# Nanobody swaps against a Rhodobacterales antibiotic biosynthesis monooxygenase

Target sequence: MFARITHYKMKEDSIAAATTLLEELKPQIMAMPGVVHFINAMDETGAGYVVSVVDSKETSDANNETVQAMWGQFAGFLEQPPTPEGFDVIADWHN

Starting nanobody, numbered sequentially rather than by an antibody scheme: QVQLQESGGGLVQAGGSLRLSCAASGNIVSKTLMGWYRQAPGKEREFVAAIYVNGALLYADSVKGRFTISRDNAKNTVYLQMNSLKPEDTAVYYCASLFGEYWGQGTQVTVSS

Here is the predicted structure of the unmutated complex.
């Protein structure tokens, strides 16, 4: 499994609109090949991150163009471009 | 592996203009988020402008209305048109492919008063 952690900063006055757009994109996000987990967490200032876990790095790379196009829909809500980092998953534990 | 090469930097008087170019060695400009960053001496690198895969644009507040990012997908090249330059714009400017973490070597822009 491969994880991508993407840090972002939304404008404070855009948080509600950005959250609405995220909800509209849920079917597209959950339809991406190999998606295992998707977590999006944000504080009251609009600083946050996305954790995306997919079944392989190859699948993550194949999804990159689609993911970057989705981020483009948020461009008006962002203070700066998102900053992604990629990791091999070494443990994935659930209750 | 992708290489990014910036060009077009130089010395310019305040109020002047420069156009930076960033040539990519691979066909990535239409397929990934491309951006410009800058770093002045003794300061952290800061965001300047970005162009998204879908063509959406994002600018730092300090450059809005003065700088324009664009791309030519057929040439695998990203541009930064810098107008109304100020001494505060003096920095090394870097082109980046953000999701691939590729960075150019930088081009110096010096704005004299």
């Amino acid at each position: 499994m491969f994880a991508r952690i993407t840090h972002y900063k939304m404008k404070e006055d855009s948080i509600a609109a950005a959250t609405t757009l995220l909800e509209e994109l849920k079917p597209q996000i959950m339809a991406m090949p190999g998606v295992v987990h998707f977590i999006n967490a944000m504080d009251e200032t609009g600083a946050g991150y996305v954790v995306s876990v997919v079944d392989s790095k190859e699948t993550s790379d194949a999804n990159n163009e689609t993911v970057q196009a989705m981020w483009g829909q948020f461009a008006g809500f962002l203070e700066q471009p998102p900053t992604p980092e990629g990791f091999d998953v070494i443990a994935d534990w659930h209750n | 592996q992708v290489q990014l090469q910036e060009s077009g930097g130089g010395l310019v008087q305040a109020g002047g203009s420069l156009r930076l170019s960033c040539a990519a060695s691979g066909n990535i400009v239409s397929k990934t988020l491309m951006g410009w960053y800058r770093q002045a001496p003794g300061k952290e690198r800061e965001f300047v402008a970005a162009i998204y895969v879908n063509g959406a644009l994002l600018y730092a507040d300090s450059v809005k209305g003065r700088f324009t990012i664009s791309r030519d997908n057929a040439k695998n090249t990203v541009y930064l048109q810098m107008n109304s330059l100020k001494p505060e714009d003096t920095a090394v400017y870097y082109c980046a492919s953000l999701f691939g973490e590729y960075w150019g070597q930088g081009t110096q822009v010096t704005v004299s008063s």

All structures and outcomes here came from computation, and none was confirmed by experiment.

## K31R and L33A

What K31R and L33A did to predicted binding was leave it about as it was. In CDR1, R31 kept the lysine's contact with target E65 and added a salt bridge. A33 retained the backbone hydrogen bond to target Q68 but no longer reached P81, and binder V53 lost touch with target Q68 and A69. Gains and losses may have cancelled. The starting design remained the parent, meaning the best design so far.

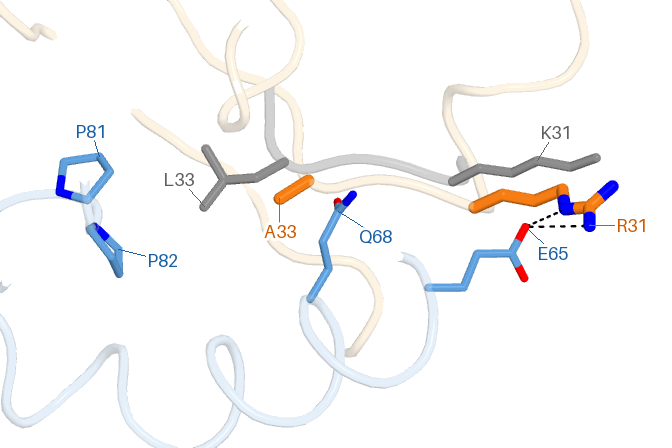
K31R and L33A near target E65, Q68 and P81, with old side chains gray, new ones orange and target residues blue. Throughout, dashed lines are the polar contacts of just the one model drawn; a bond that most other predictions lack is treated as absent in the text.

## K31I and A56L

Relative to the parent, K31I with A56L made a far poorer predicted binder. K31 had rested against target E65, and A56 in CDR2 against target G72. The mutant could not be placed reliably, so there were no new contacts to read. Leucine may have been too big for a spot so close to the target's helix, but neither swap was tested alone. Both were dropped.

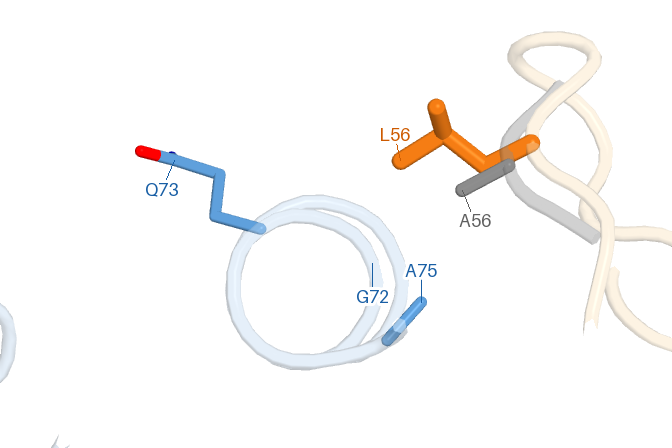
A56L beside target G72, Q73 and A75.

## L33Y and F99L

The predicted consequence of L33Y and F99L was weakened binding. Y33 made the same contacts as the leucine, with target Q68 and P81. In CDR3, however, F99 had lain against target Q68, W71, P82 and P84, whereas L99 only grazed N64, Q68 and P84. Binder V53 also lost target A69. The missing ring looked the likelier cause, though the pair could not prove it, and the parent stayed.

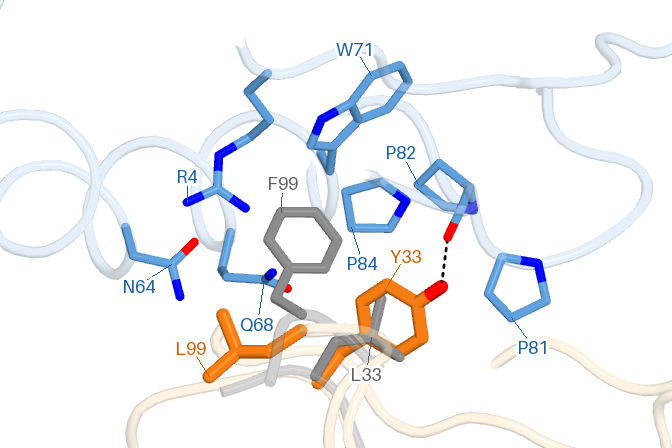
L33Y and F99L among target Q68, W71, P81, P82 and P84.

## E101R

With E101R, modelled binding rose. This CDR3 position sat at the edge of the interface, where the glutamate just brushed target P84 and the arginine just brushed E85 and G86. Such faint contacts explained little. Trading a negative charge for a positive one near the acidic E85 plausibly helped, although no salt bridge appeared. This mutant became the parent.

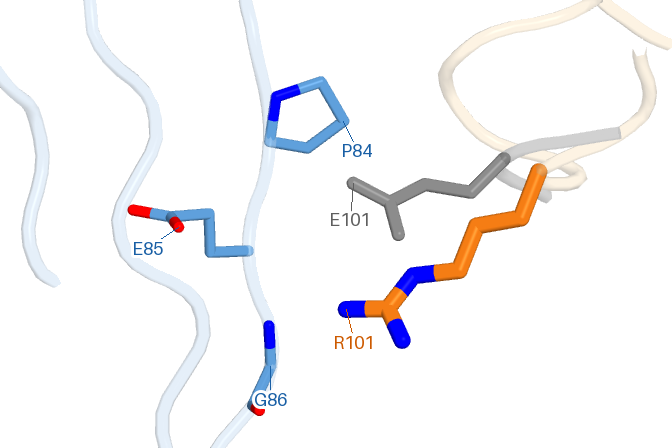
E101R near target P84, E85 and G86.

## Y52R and F99D

What Y52R and F99D did to predicted binding was weaken it sharply. In the parent, Y52 in CDR2 covered target W71, G72, A75 and P82, and F99 also met W71 and P82. The mutant had no dependable binding mode. Putting two charges against this largely nonpolar patch was probably costly, but the blame could not be divided, and neither swap was kept.

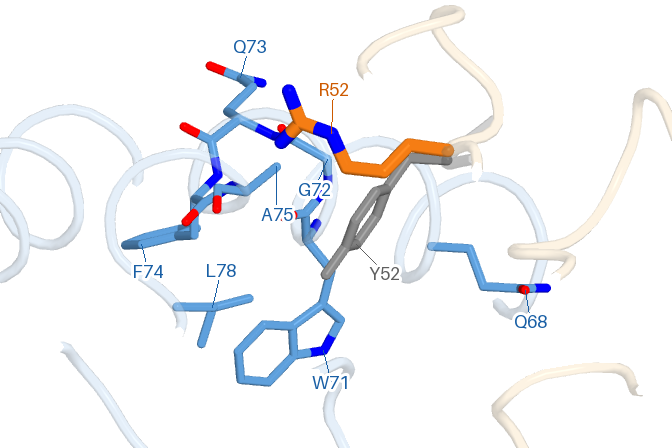
Y52R, laid onto the parent's pose, near target W71, G72 and A75.

## K31G and F99L

Compared with the parent, K31G plus F99L gave a much poorer predicted binder. K31 had touched target E65, and F99 the patch around target W71, but the mutant found no convincing placement. F99L had now featured in two setbacks, with different partners. Glycine could have added to the damage by removing a side chain and loosening CDR1. The parent was unchanged.

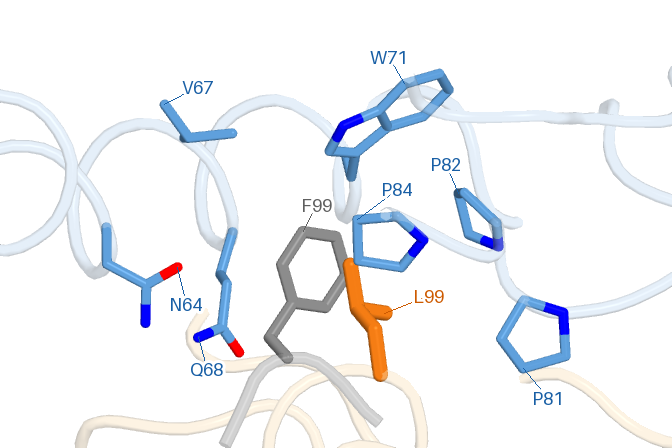
F99L among target Q68, W71, P82 and P84.

## K31N

The predicted consequence of K31N was preserved binding. Asparagine leaned on target E65 as lysine had, despite being shorter and neutral. That suggested a positive charge was not essential here. With nothing gained, the parent kept K31.

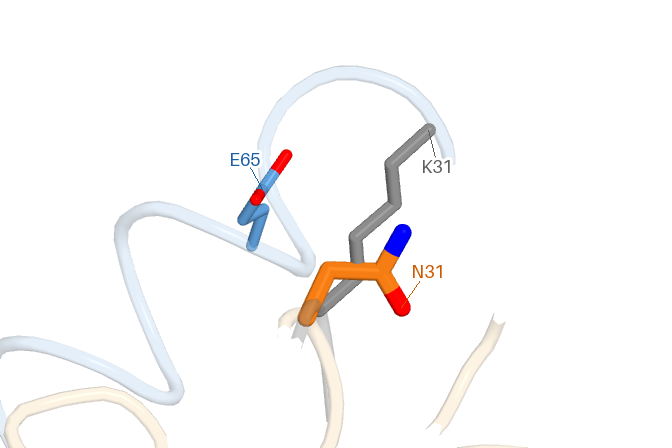
K31N next to target E65.

## L58N

With L58N, binding went up in the model. The CDR2 leucine had lain along target loop residues L78, Q80 and P81. Asparagine gave up those contacts and hydrogen bonded to the backbone of target A75, while binder A50 came into contact with target P81. A small amide that satisfied an exposed backbone group apparently suited this spot better than a greasy side chain. L58N joined E101R in the parent.

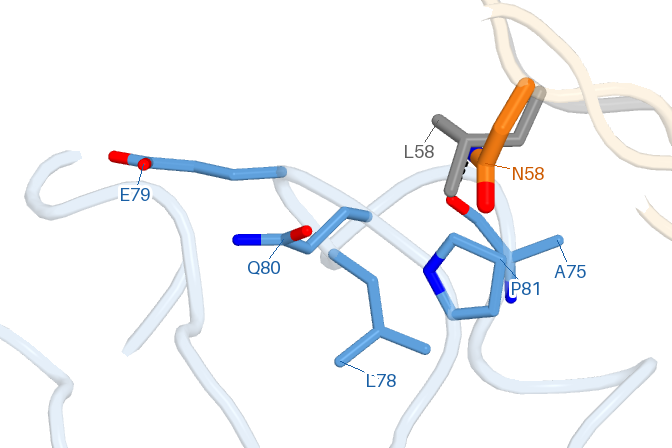
L58N beside target A75, L78, Q80 and P81.

## N58L and L98N

What N58L and L98N did to predicted binding was weaken it. The restored L58 spread over target L78 through P81, but the bond to target A75 was gone, as was binder A50's contact with target P81. In CDR3, N98 exchanged the leucine's contact with target P84 for hydrogen bonds to N64 and Q68. Undoing the previous gain was the simplest explanation, and L98N's own effect remained unknown. The parent kept N58 and L98.

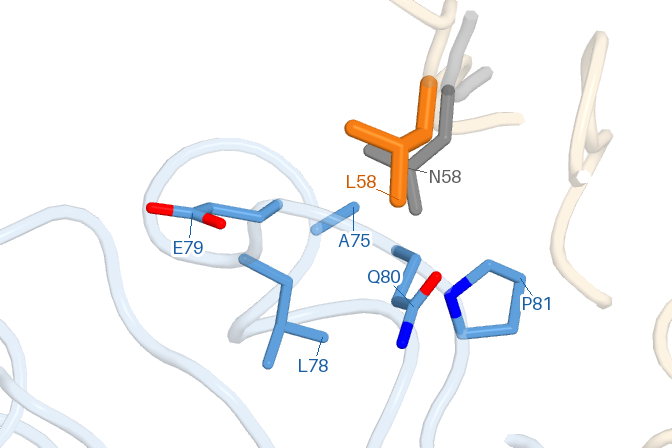
N58L beside target A75 and the loop from L78 to P81.

## L33V

Relative to the parent, L33V made a roughly equivalent predicted binder. Valine kept both the backbone hydrogen bond to target Q68 and the contact with P81. Elsewhere, binder T32 settled against target Q68 and binder L98 left target P84. The bond had survived with alanine, tyrosine and valine, as expected for one made by the main chain. The swap was not adopted.

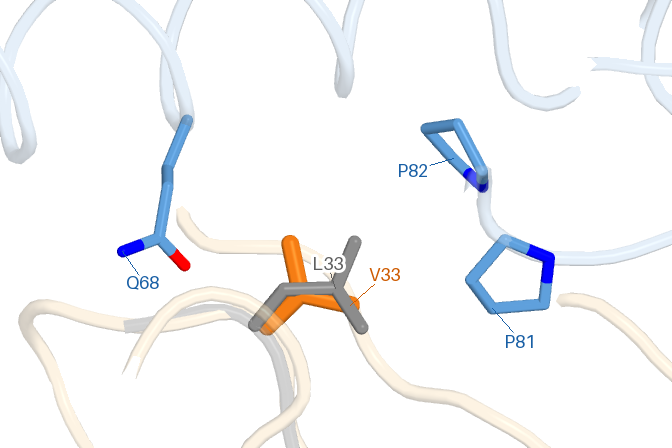
L33V near target Q68, P81 and P82.

## F99I

The predicted consequence of F99I was greatly weakened binding. Phenylalanine had spanned target Q68 and W71 in the helix as well as P82 and P84. Isoleucine touched only the stretch from target P81 to P84, and binder L98 lost its contact with P84. This single swap showed that being hydrophobic was not enough, and the flat ring was probably needed to reach both surfaces. F99 stayed.

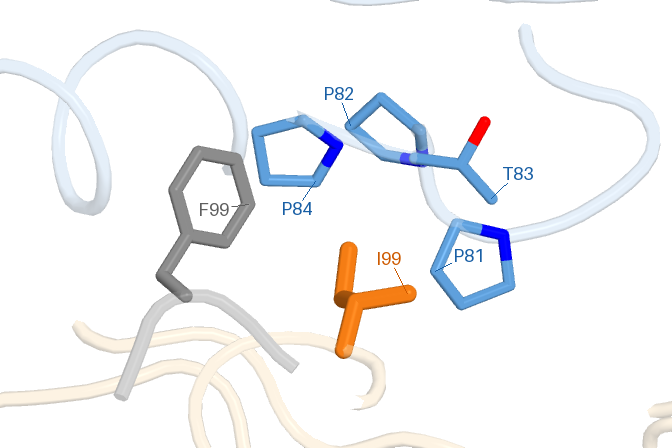
F99I, with the old binder laid onto the new pose, along target P81 to P84.

## L98D

With L98D, modelled binding held steady. Like asparagine before it, aspartate left target P84 and hydrogen bonded to target N64 and Q68. Those amides are natural partners for a carboxylate, but the new bonds may only have repaid the lost nonpolar contact and the cost of stripping water from a charge. The parent retained L98.

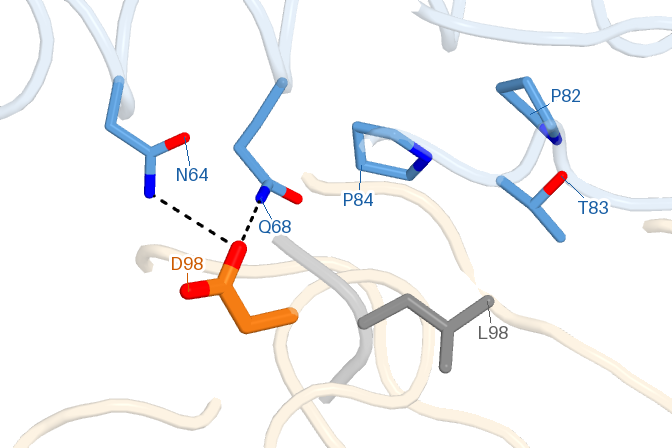
L98D near target N64, Q68 and P84.

## T32Y

What T32Y did to predicted binding was leave it essentially as it was. The CDR1 threonine's hydrogen bond to target Q68 gave way to the tyrosine resting against that residue. Binder K31 gained a salt bridge to target E65, binder N58 reached target P81, and binder F99 reached target R4. The extra contacts brought no clear advantage, so T32 remained.

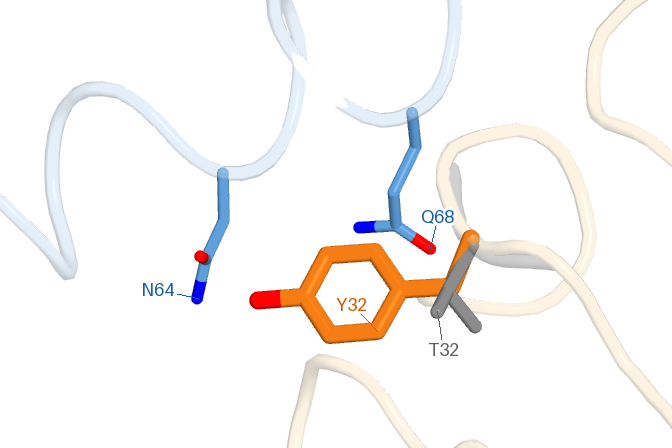
T32Y near target N64 and Q68.

## T32Y and V53W

Against the same parent, T32Y with V53W made a far poorer predicted binder. Y32 again lay against target Q68. In CDR2, V53 had touched target Q68 and A69, but W53 met only A69. Binder K31 also lost target E65, and binder L98 lost target P84. Since T32Y alone was tolerated, the tryptophan was implicated, perhaps crowding the helix by itself or together with the tyrosine. Both swaps were discarded.

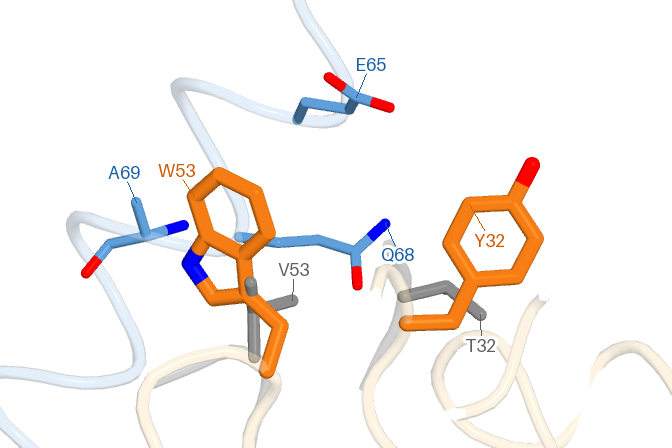
T32Y and V53W near target E65, Q68 and A69.

## Y52N

The predicted consequence of Y52N was severely weakened binding. The parent's tyrosine had covered target W71, G72, A75 and P81, and without it the nanobody could not be docked with any certainty. Glycine and alanine leave a shallow spot on a helix where a ring can lie close, and asparagine was presumably too small and polar to fill it. Y52 was retained.

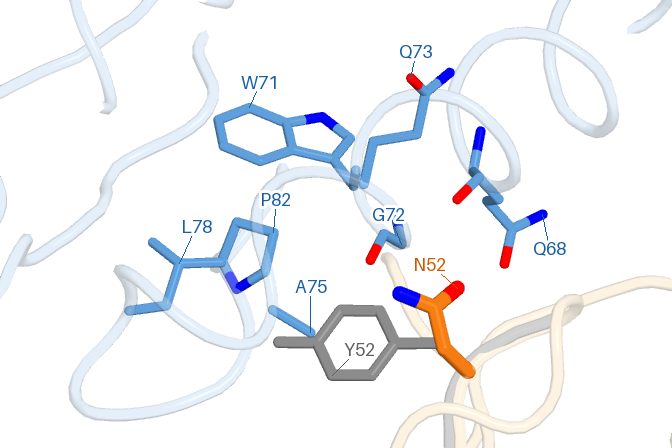
Y52N, laid onto the parent's pose, near target W71, G72 and A75.

## V53P and L98D

With V53P and L98D, modelled binding rose. P53 touched target Q68 and A69 just as valine had, and D98 again traded target P84 for hydrogen bonds to N64 and Q68. Binder T32 gained contact with target Q68, and binder A56 with target G72. Because L98D alone had been neutral, the gain pointed to proline, by itself or in concert with the aspartate. It may have stiffened CDR2 in a shape that fitted the helix. Both swaps were carried forward.

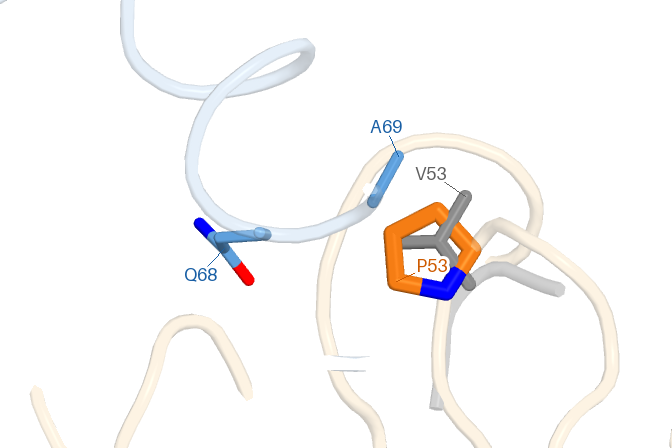
V53P against target Q68 and A69.

## The resulting design

The best design overall carried V53P, L58N, L98D and E101R. Its predicted binding was far better than the starting nanobody's, and its interface was modelled with confidence.

Final sequence: QVQLQESGGGLVQAGGSLRLSCAASGNIVSKTLMGWYRQAPGKEREFVAAIYPNGALNYADSVKGRFTISRDNAKNTVYLQMNSLKPEDTAVYYCASDFGRYWGQGTQVTVSS

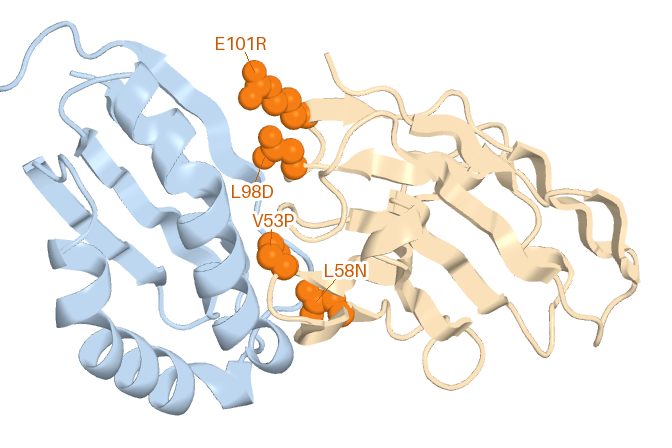
The whole final complex, with the target pale blue, the binder pale orange and side chains that differ from the start as orange spheres.

## What this target wants from a binder

The predictions favored two aromatic anchors around target W71. Binder Y52 covered target W71, G72 and A75, while binder F99 linked target Q68 and W71 to P82 and P84. Every mutant that replaced either ring fared worse, and Y52N and F99I were each very damaging alone.

Around those anchors, the models preferred compact side chains: proline at binder 53 against target Q68 and A69, and asparagine at binder 58 to bond with the backbone of target A75. At binder 101, near target E85, arginine beat glutamate. Binder 98 accepted either leucine against target P84 or aspartate bonded to target N64 and Q68.

CDR1 was more forgiving. Asparagine at 31, tyrosine at 32 and valine at 33 were each tolerated, and the backbone of 33 kept its bond to target Q68. Framework F47 rested against target Q80 and P81 but was never varied.

The predictions argued against losing either ring and, less firmly because those swaps came in pairs, against bulk at binder 53 or 56 facing the helix. New salt bridges to target E65 came with no clear gain, so an added contact was not by itself a sign of a better design.